A nanobody against a fungal CENP-V/GFA domain

The surface covered by this nanobody lay on a CENP-V/GFA domain-containing protein from leotiomyceta. It consisted of strands bearing aromatic, aliphatic and polar side chains, bordered by loops with several charged residues.

Target sequence: MAHKSLKSTCHCGAITVIVPHQPEEINECQCTICRRYAAAWAYYKVNEIKFNMKEGAKLSQYVWGDKEKSFNFCENCGCICYWWPFEKKKADGSAADFGVNTRNMDPMEILHVNRKIENAWVFQPINNKTMAHEQDQAKY

Starting nanobody: QLQLVESGGGLVQAGGSMRLSCAASGSIDTSKMGWHRQAPGKQRELVAAIEGRYTDYDDSVKGRFTISRDNTKNTVYLQMNSLKVEDTAVYYCARLLPGGAEVEYWGQGTQVTVSS

A model of the two together, with the target as the first chain:
């Protein structure tokens, strides 16, 4: 089908992330940082990202956990825009993924996209204090 | 606010070499950094970028220029070899969006003049 690019724009309008097509799924990760952001991710390849920015717009980064990615948010309004991998290639040499926050998209553009809940730590069946302390620096 | 201060510019003869430095006021460990240049009467153009271990170069400088960084000193470098008169420009250090070419912070610039 024809691919229409989608825009994901922070509340103040300073940062727009542009992706080349509608996502096949939206992933609502429940890990400690993603649930606090209330983010809903769509994954694309790192070479697919594009931007439209207002003059003077700036992002800030938050890095935690295994420190394999940054969470990039608008410095003015605080909206989480995308996460970005530090390693741009997978082990097999193909492009790595990044995640755009679909909560910053027009809801009508993604109305029919399947949503799923992901979060490995949420599915730990035991009170695993080691997992909670090691994976989640924030207290509940 | 991140501040970027370039140094190392000046006058050099064609065929010569020069190293530019960009000192950042804060950590650039996870940043995408770049060097741009603006020749007289031309638009500012991206010359080189570094993001993690990945570097990218404009075709006009590939093989002659090398971008690098020292995260412990919060410093980005541009090593310029085999300089040409066409490389004469004001060179600006920049912090770029992760994954993009858009600039968040500019340095003040340093003049590089290549004489024939």
């Amino acid at each position: 089908m024809a691919h229409k690019s989608l825009k994901s724009t922070c509340h103040c309008g300073a940062i727009t992330v542009i992706v080349p097509h509608q996502p096949e799924e939206i992933n609502e990760c429940q890990c400690t940082i993603c649930r606090r952001y209330a983010a809903a991710w769509a994954y694309y390849k790192v070479n697919e990202i594009k931007f439209n920015m207002k003059e003077g717009a700036k992002l800030s980064q938050y890095v935690w956990g295994d420190k394999e990615k940054s969470f990039n948010f608008c410095e003015n309004c605080g909206c989480i825009c995308y996460w970005w991998p530090f390693e741009k290639k997978k082990a097999d040499g193909s492009a790595a993924d990044f995640g755009v926050n679909t909560r910053n998209m027009d809801p009508m553009e993604i109305l029919h996209v399947n949503r799923k809940i992901e979060n490995a730590w949420v599915f730990q069946p035991i009170n695993n204090k080691t997992m909670a302390h090691e994976q989640d620096q924030a207290k509940y | 606010q991140l501040q970027l201060v370039e140094s190392g510019g000046g006058l050099v003869q064609a065929g010569g070499s020069m190293r530019l430095s960009c000192a950042a006021s804060g950590s650039i460990d996870t940043s995408k950094m770049g060097w741009h240049r603006q020749a007289p009467g031309k638009q500012r153009e991206l010359v080189a970028a570094i993001e993690g271990r990945y570097t990218d170069y404009d075709d006009s400088v590939k093989g002659r220029f090398t971008i690098s960084r020292d995260n412990t000193k919060n410093t980005v470098y541009l090593q310029m070899n085999s300089l040409k008169v066409e490389d004469t420009a004001v060179y600006y250090c920049a912090r770029l969006l992760p994954g993009g070419a858009e600039v968040e912070y500019w340095g003040q610039g340093t003049q590089v003049t290549v004489s024939s």

All structures were modelled, so every effect on binding is a prediction rather than a measurement. Residues are numbered sequentially along each chain, not by an antibody scheme. Each trial altered the best design so far, called the template.

The first trial changed Glu104 and Tyr105 of the binder's CDR3 both to Gln, and binding probably improved. Glu104 had hydrogen-bonded to the backbone of target Leu59 and, through its own backbone, to Lys58. Gln104 kept both bonds, added one to the backbone of target Ala57 and lay against Lys58, which position 105 now only grazed. An amide can donate hydrogen bonds as a carboxylate cannot, which may suit exposed backbone, although neither substitution was tested alone. Both entered the template.

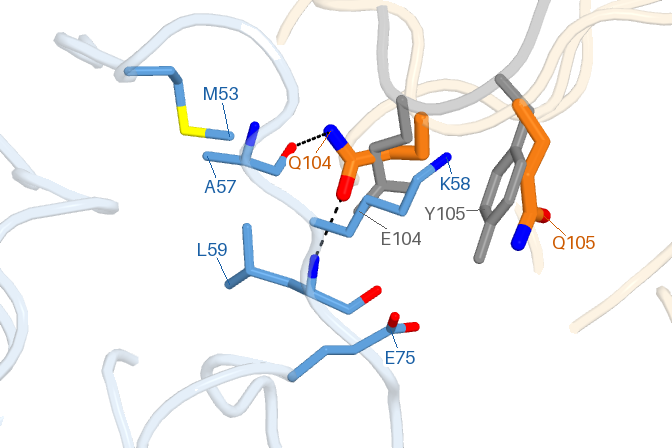
Glu104 and Tyr105 to Gln, with old side chains gray, new ones orange, and target residues, including Ala57, Lys58 and Leu59, blue. Throughout, dashed lines are the polar contacts of just the one model drawn; the text counts only contacts that most of the models share.

Next to the template, the Gln104 to Asp variant was predicted to bind far worse. It could not be placed reliably on the target. Shorter and negatively charged, aspartate presumably could not reproduce the amide's bonds to the backbone of target Ala57 and Leu59.

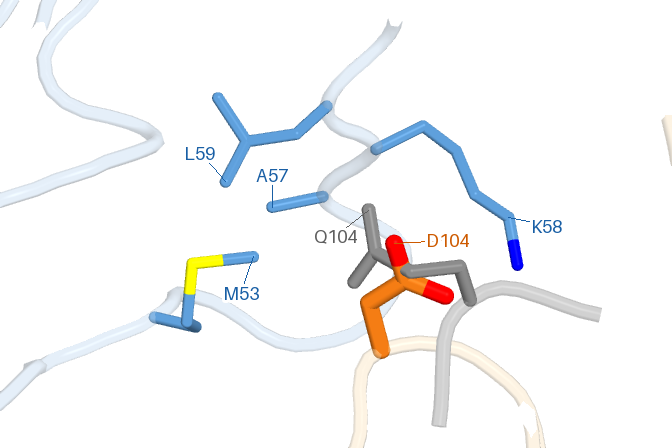
Gln104 to Asp, beside target Ala57, Lys58 and Leu59.

The binder with Glu51 to Arg, in CDR2, was expected to bind much less avidly than the template. Glu51 had formed a hydrogen bond with target Trp84 and a salt bridge with Lys88. The variant gave no dependable complex, perhaps because a long cationic side chain fitted poorly beside that lysine.

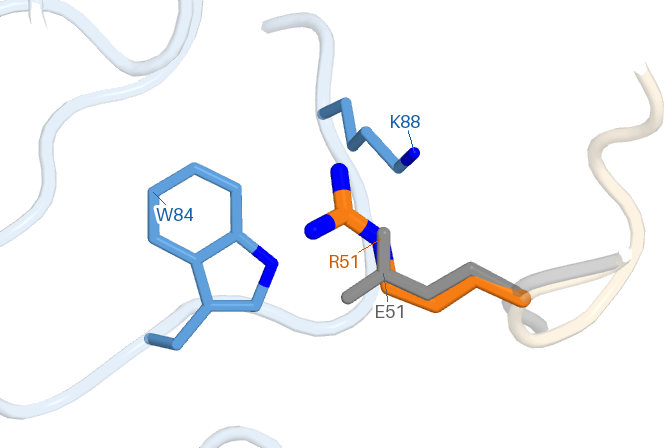
Glu51 to Arg, laid onto the template's pose, with target Trp84 and Lys88.

For the Leu97 to Ile variant, in CDR3, binding probably improved. Both isomers rested against target Phe51, Met53 and Leu59, so the gain involved no new partner. Branching nearer the backbone may have matched this hydrophobic patch better. Ile97 was carried forward.

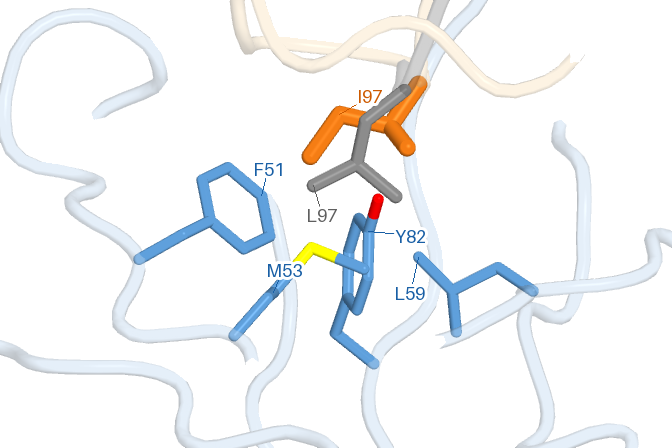
Leu97 to Ile, among target Phe51, Met53, Leu59 and Tyr82.

Compared with this template, a variant combining Gly99 to Tyr and Glu102 to Met was predicted to bind worse. Gly99 had only brushed target Ile49, Phe51 and Trp84, whereas the tyrosine pressed against them and hydrogen-bonded to the Ile49 backbone. However, Met102 gave up the glutamate's contact with target Met53, binder Glu51 lost its bond to Trp84, and binder Arg53 lost its salt bridge to Glu87. These losses may have outweighed the gains, but neither substitution could be blamed individually.

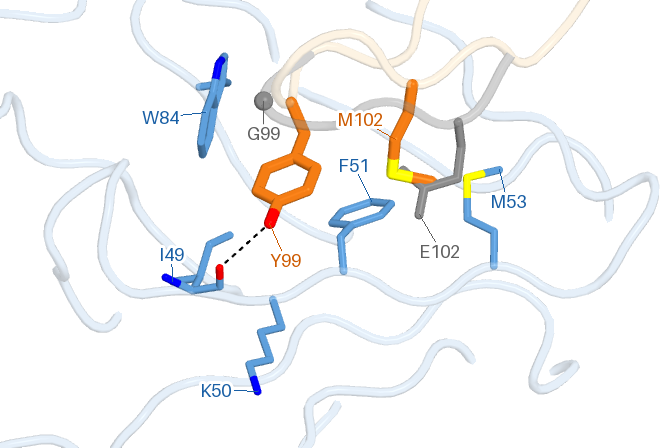
Gly99 to Tyr and Glu102 to Met, with target Ile49, Phe51, Met53 and Trp84.

With Glu51 to Met, the binder was expected to bind about as avidly as the template. Methionine met target Phe86 in place of Trp84 and Lys88, while binder Arg53 and Tyr54 switched their polar contacts from target Glu87 to Glu68. This rearrangement may have offset the lost salt bridge. The template kept Glu51.

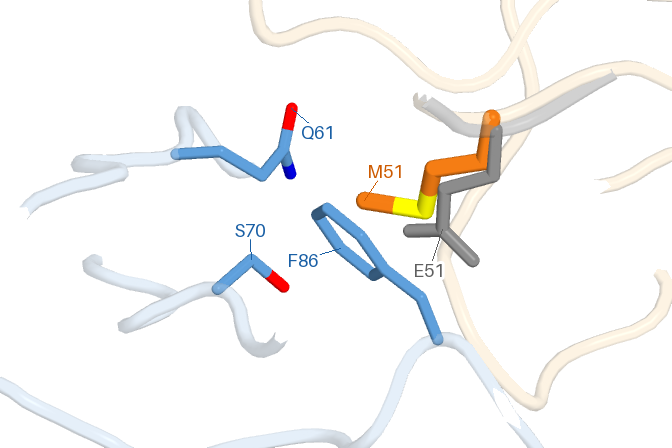
Glu51 to Met, with the old binder laid onto the new pose, near target Gln61, Ser70 and Phe86.

When Glu51 to Gly was paired with Tyr54 to His, binding probably deteriorated sharply. Glycine made no lasting contact with the target. Histidine still touched target Lys88 but lacked the tyrosine's packing and hydrogen bond with Glu87. CDR2 thus lost interactions at both positions, and their costs could not be separated.

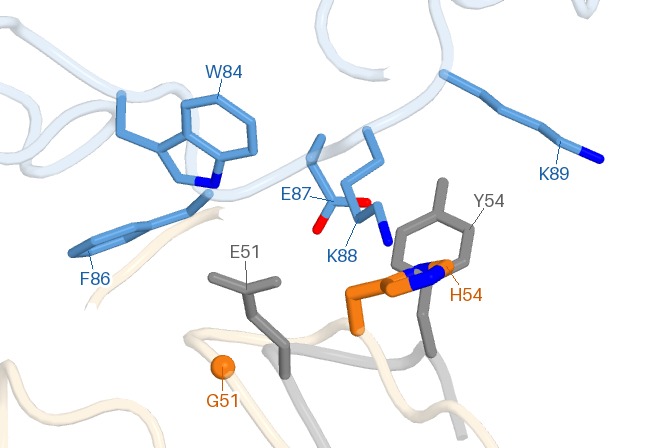
Glu51 to Gly and Tyr54 to His, with target Trp84, Glu87 and Lys88.

Next to the template, the Ile97 to Val variant bound about equally well in the model. Valine still reached target Phe51, Met53 and Leu59, suggesting that the β-branched shape it shares with isoleucine mattered more than the missing carbon. Ile97 stayed.

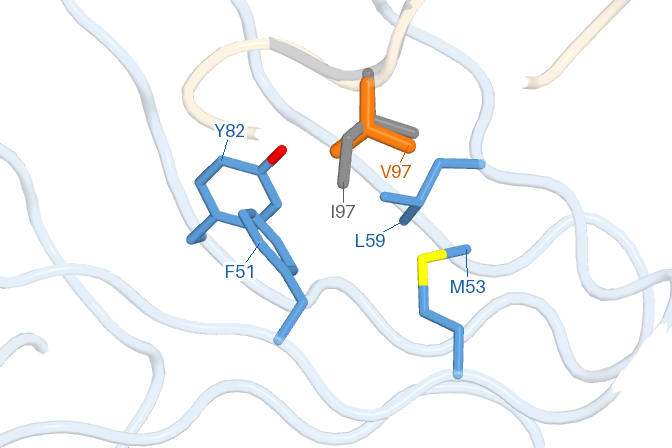
Ile97 to Val, among target Phe51, Met53, Leu59 and Tyr82.

The binder with Pro98 to Arg was expected to bind far less avidly than the template. Its backbone hydrogen bond to target Tyr82 and its contact with Trp84 survived, but it exchanged Gln61 for Phe86, and binder Arg95 lost a hydrogen bond to Gln61. These shifts seemed small for such a penalty, so proline's restraint of the loop may also have mattered.

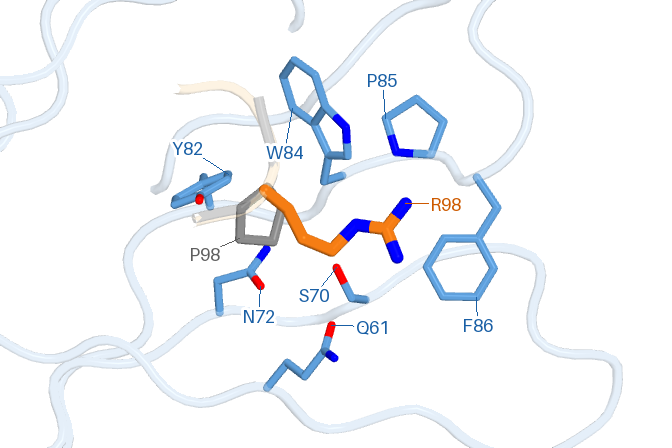
Pro98 to Arg, with target Gln61, Tyr82, Trp84 and Phe86.

For the Ile97 to Gly variant, binding probably deteriorated severely. No trustworthy arrangement of the complex emerged. Removing the side chain presumably left target Phe51, Met53 and Leu59 without their nonpolar partner and made CDR3 more flexible.

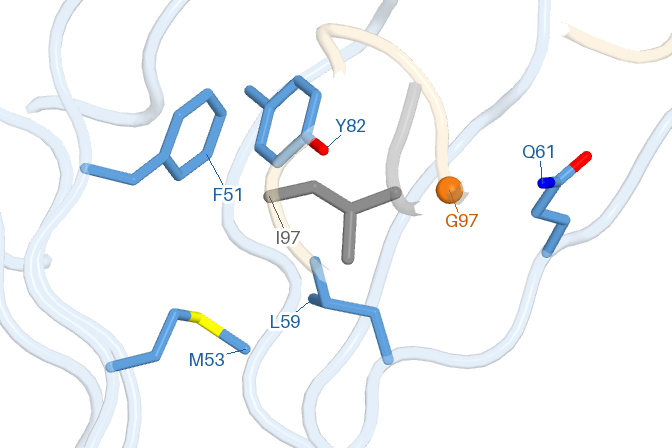
Ile97 to Gly, facing target Phe51, Met53 and Leu59.

Relative to the template, the Ile97 to Tyr variant was computed to bind far worse. Tyrosine retained target Met53 and Leu59, and it touched Ala57 and bonded to its backbone, but it lost Phe51. Binder Thr30, Tyr54 and Arg95 also changed contacts. The ring was plausibly too large for the patch, disturbing the interface by more than its new bond repaid.

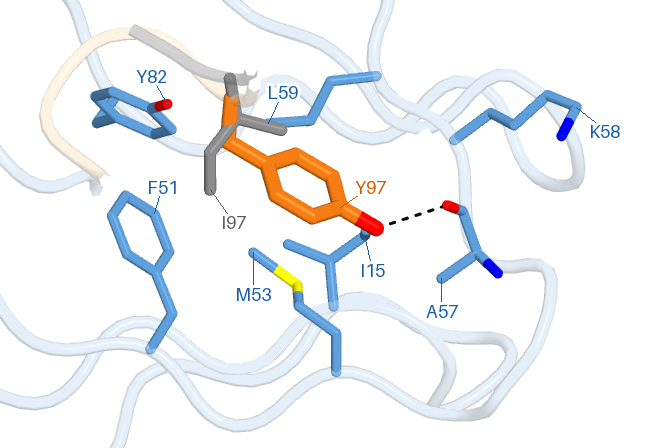
Ile97 to Tyr, with target Phe51, Met53, Ala57 and Leu59.

The binder with Ser31 to Leu, in CDR1, was expected to bind more avidly than the template. Serine had made no consistent contact, and leucine only skimmed target Gln61. Its neighbour Thr30, however, gained side-chain and backbone hydrogen bonds to Gln61, while binder Arg95 and Pro98 let go of that residue. The benefit may therefore have been indirect, through the seating of CDR1. Leu31 joined the template.

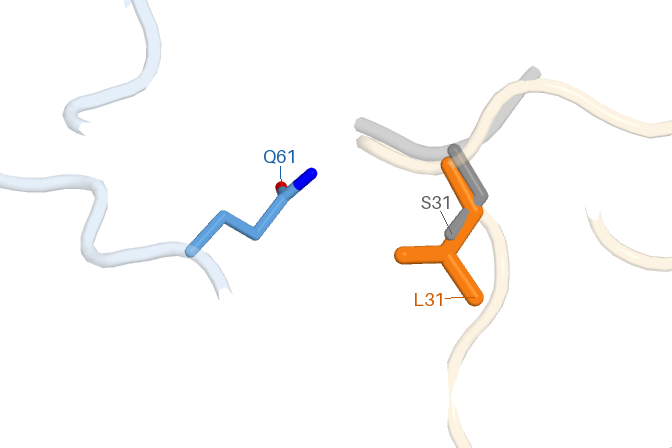
Ser31 to Leu, beside target Gln61.

With Glu51 to Arg and Tyr54 to His together, binding probably deteriorated greatly. The original pair had engaged target Trp84, Glu87 and Lys88, whereas the variant's position on the target was uncertain. Arg51 alone had fared similarly on an earlier template, so the histidine's share was unknown.

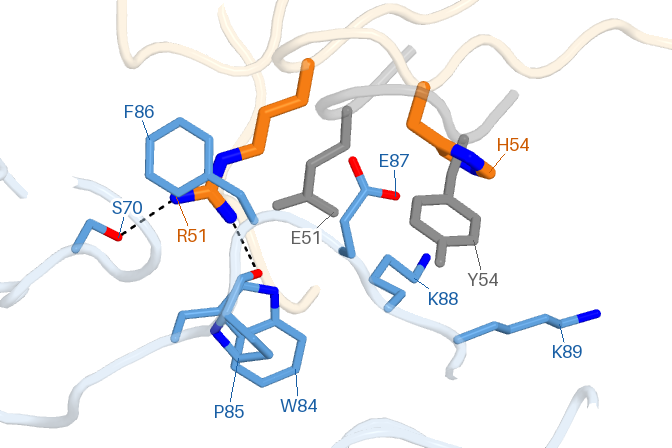
Glu51 to Arg and Tyr54 to His, with target Trp84, Phe86, Glu87 and Lys88.

Next to the template, the Glu51 to Gln variant was predicted to bind much worse. Glutamine left target Trp84 and Lys88 for a hydrogen bond to Ser70 and contact with Phe86, and the bonds between binder Thr30 and target Gln61 were rearranged. Loss of charge could not be the whole explanation, since neutral methionine had been tolerated on the preceding template. The contacts did not clearly account for the difference.

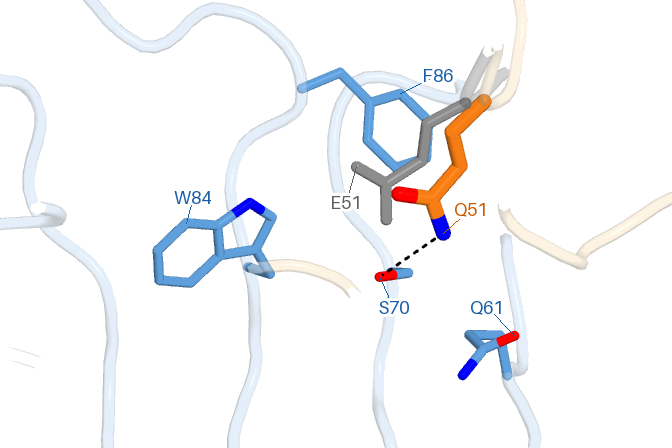
Glu51 to Gln, with the old binder laid onto the new pose, near target Gln61, Ser70, Trp84 and Phe86.

The binder with Thr30 to Ile was expected to bind about as avidly as the template. Isoleucine preserved the packing against target Val63 and Phe86 but lost the hydrogen bonds to Gln61. Binder Arg95 and Pro98 resumed contact with that glutamine, possibly compensating. Thr30 was retained.

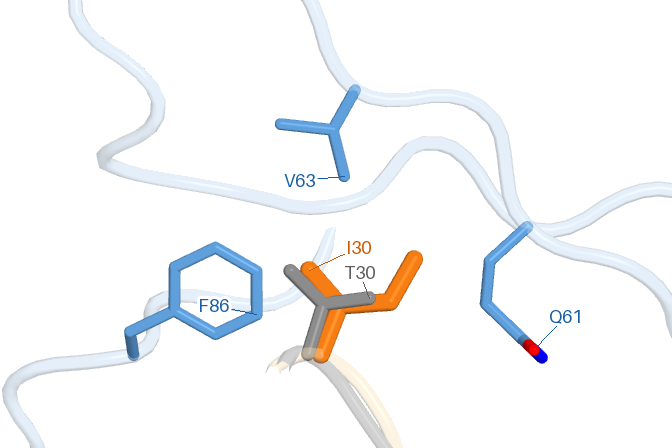
Thr30 to Ile, with target Gln61, Val63 and Phe86.

For the Tyr54 to Phe variant, binding probably deteriorated steeply. The ring still lay against target Glu87 and Lys88, but the hydrogen bonds to Glu87 and the Lys88 backbone disappeared, as did those from binder Thr30 to target Gln61. Since only a hydroxyl had been removed, that group appeared important for holding this target loop.

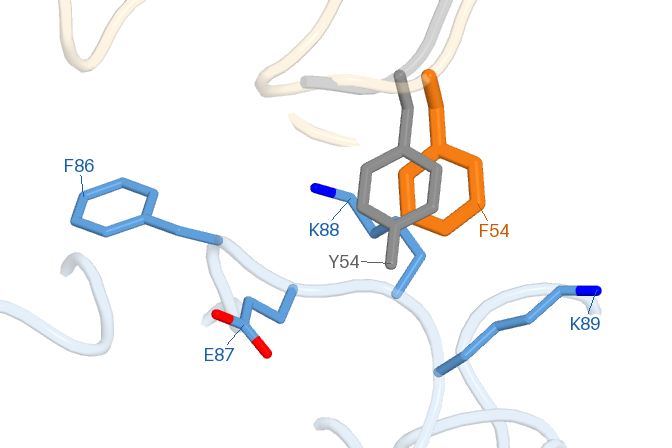
Tyr54 to Phe, beside target Phe86, Glu87, Lys88 and Lys89.

The best design overall combined Ser31 to Leu, Leu97 to Ile, Glu104 to Gln and Tyr105 to Gln. It was predicted to bind far better than the starting nanobody, and its interface was modelled with confidence.

Final nanobody: QLQLVESGGGLVQAGGSMRLSCAASGSIDTLKMGWHRQAPGKQRELVAAIEGRYTDYDDSVKGRFTISRDNTKNTVYLQMNSLKVEDTAVYYCARLIPGGAEVQQWGQGTQVTVSS

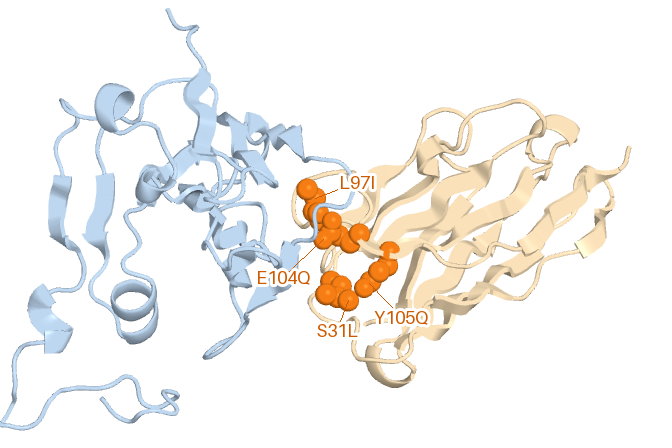
The whole final complex, with the target pale blue, the binder pale orange and the side chains that differ from the start as orange spheres.

In CDR3, the predictions favored a compact, β-branched hydrophobic residue at position 97, Ile or Val, against target Phe51, Met53 and Leu59. They favored Pro98 against target Trp84, and Gln104, introduced with Gln105, along the backbone of target Ala57 to Leu59. In CDR2 they favored Tyr54 with its hydroxyl, and Glu51 facing target Trp84 and Lys88, with Met a comparable alternative in a shifted pose. In CDR1 they preferred Leu to Ser at position 31 and accepted Thr or Ile at 30, against target Val63 and Phe86. They weighed against Gly or Tyr at 97, Arg at 98, Asp at 104, Arg or Gln at 51, Phe at 54, and the pairs Gly51 with His54 and Tyr99 with Met102.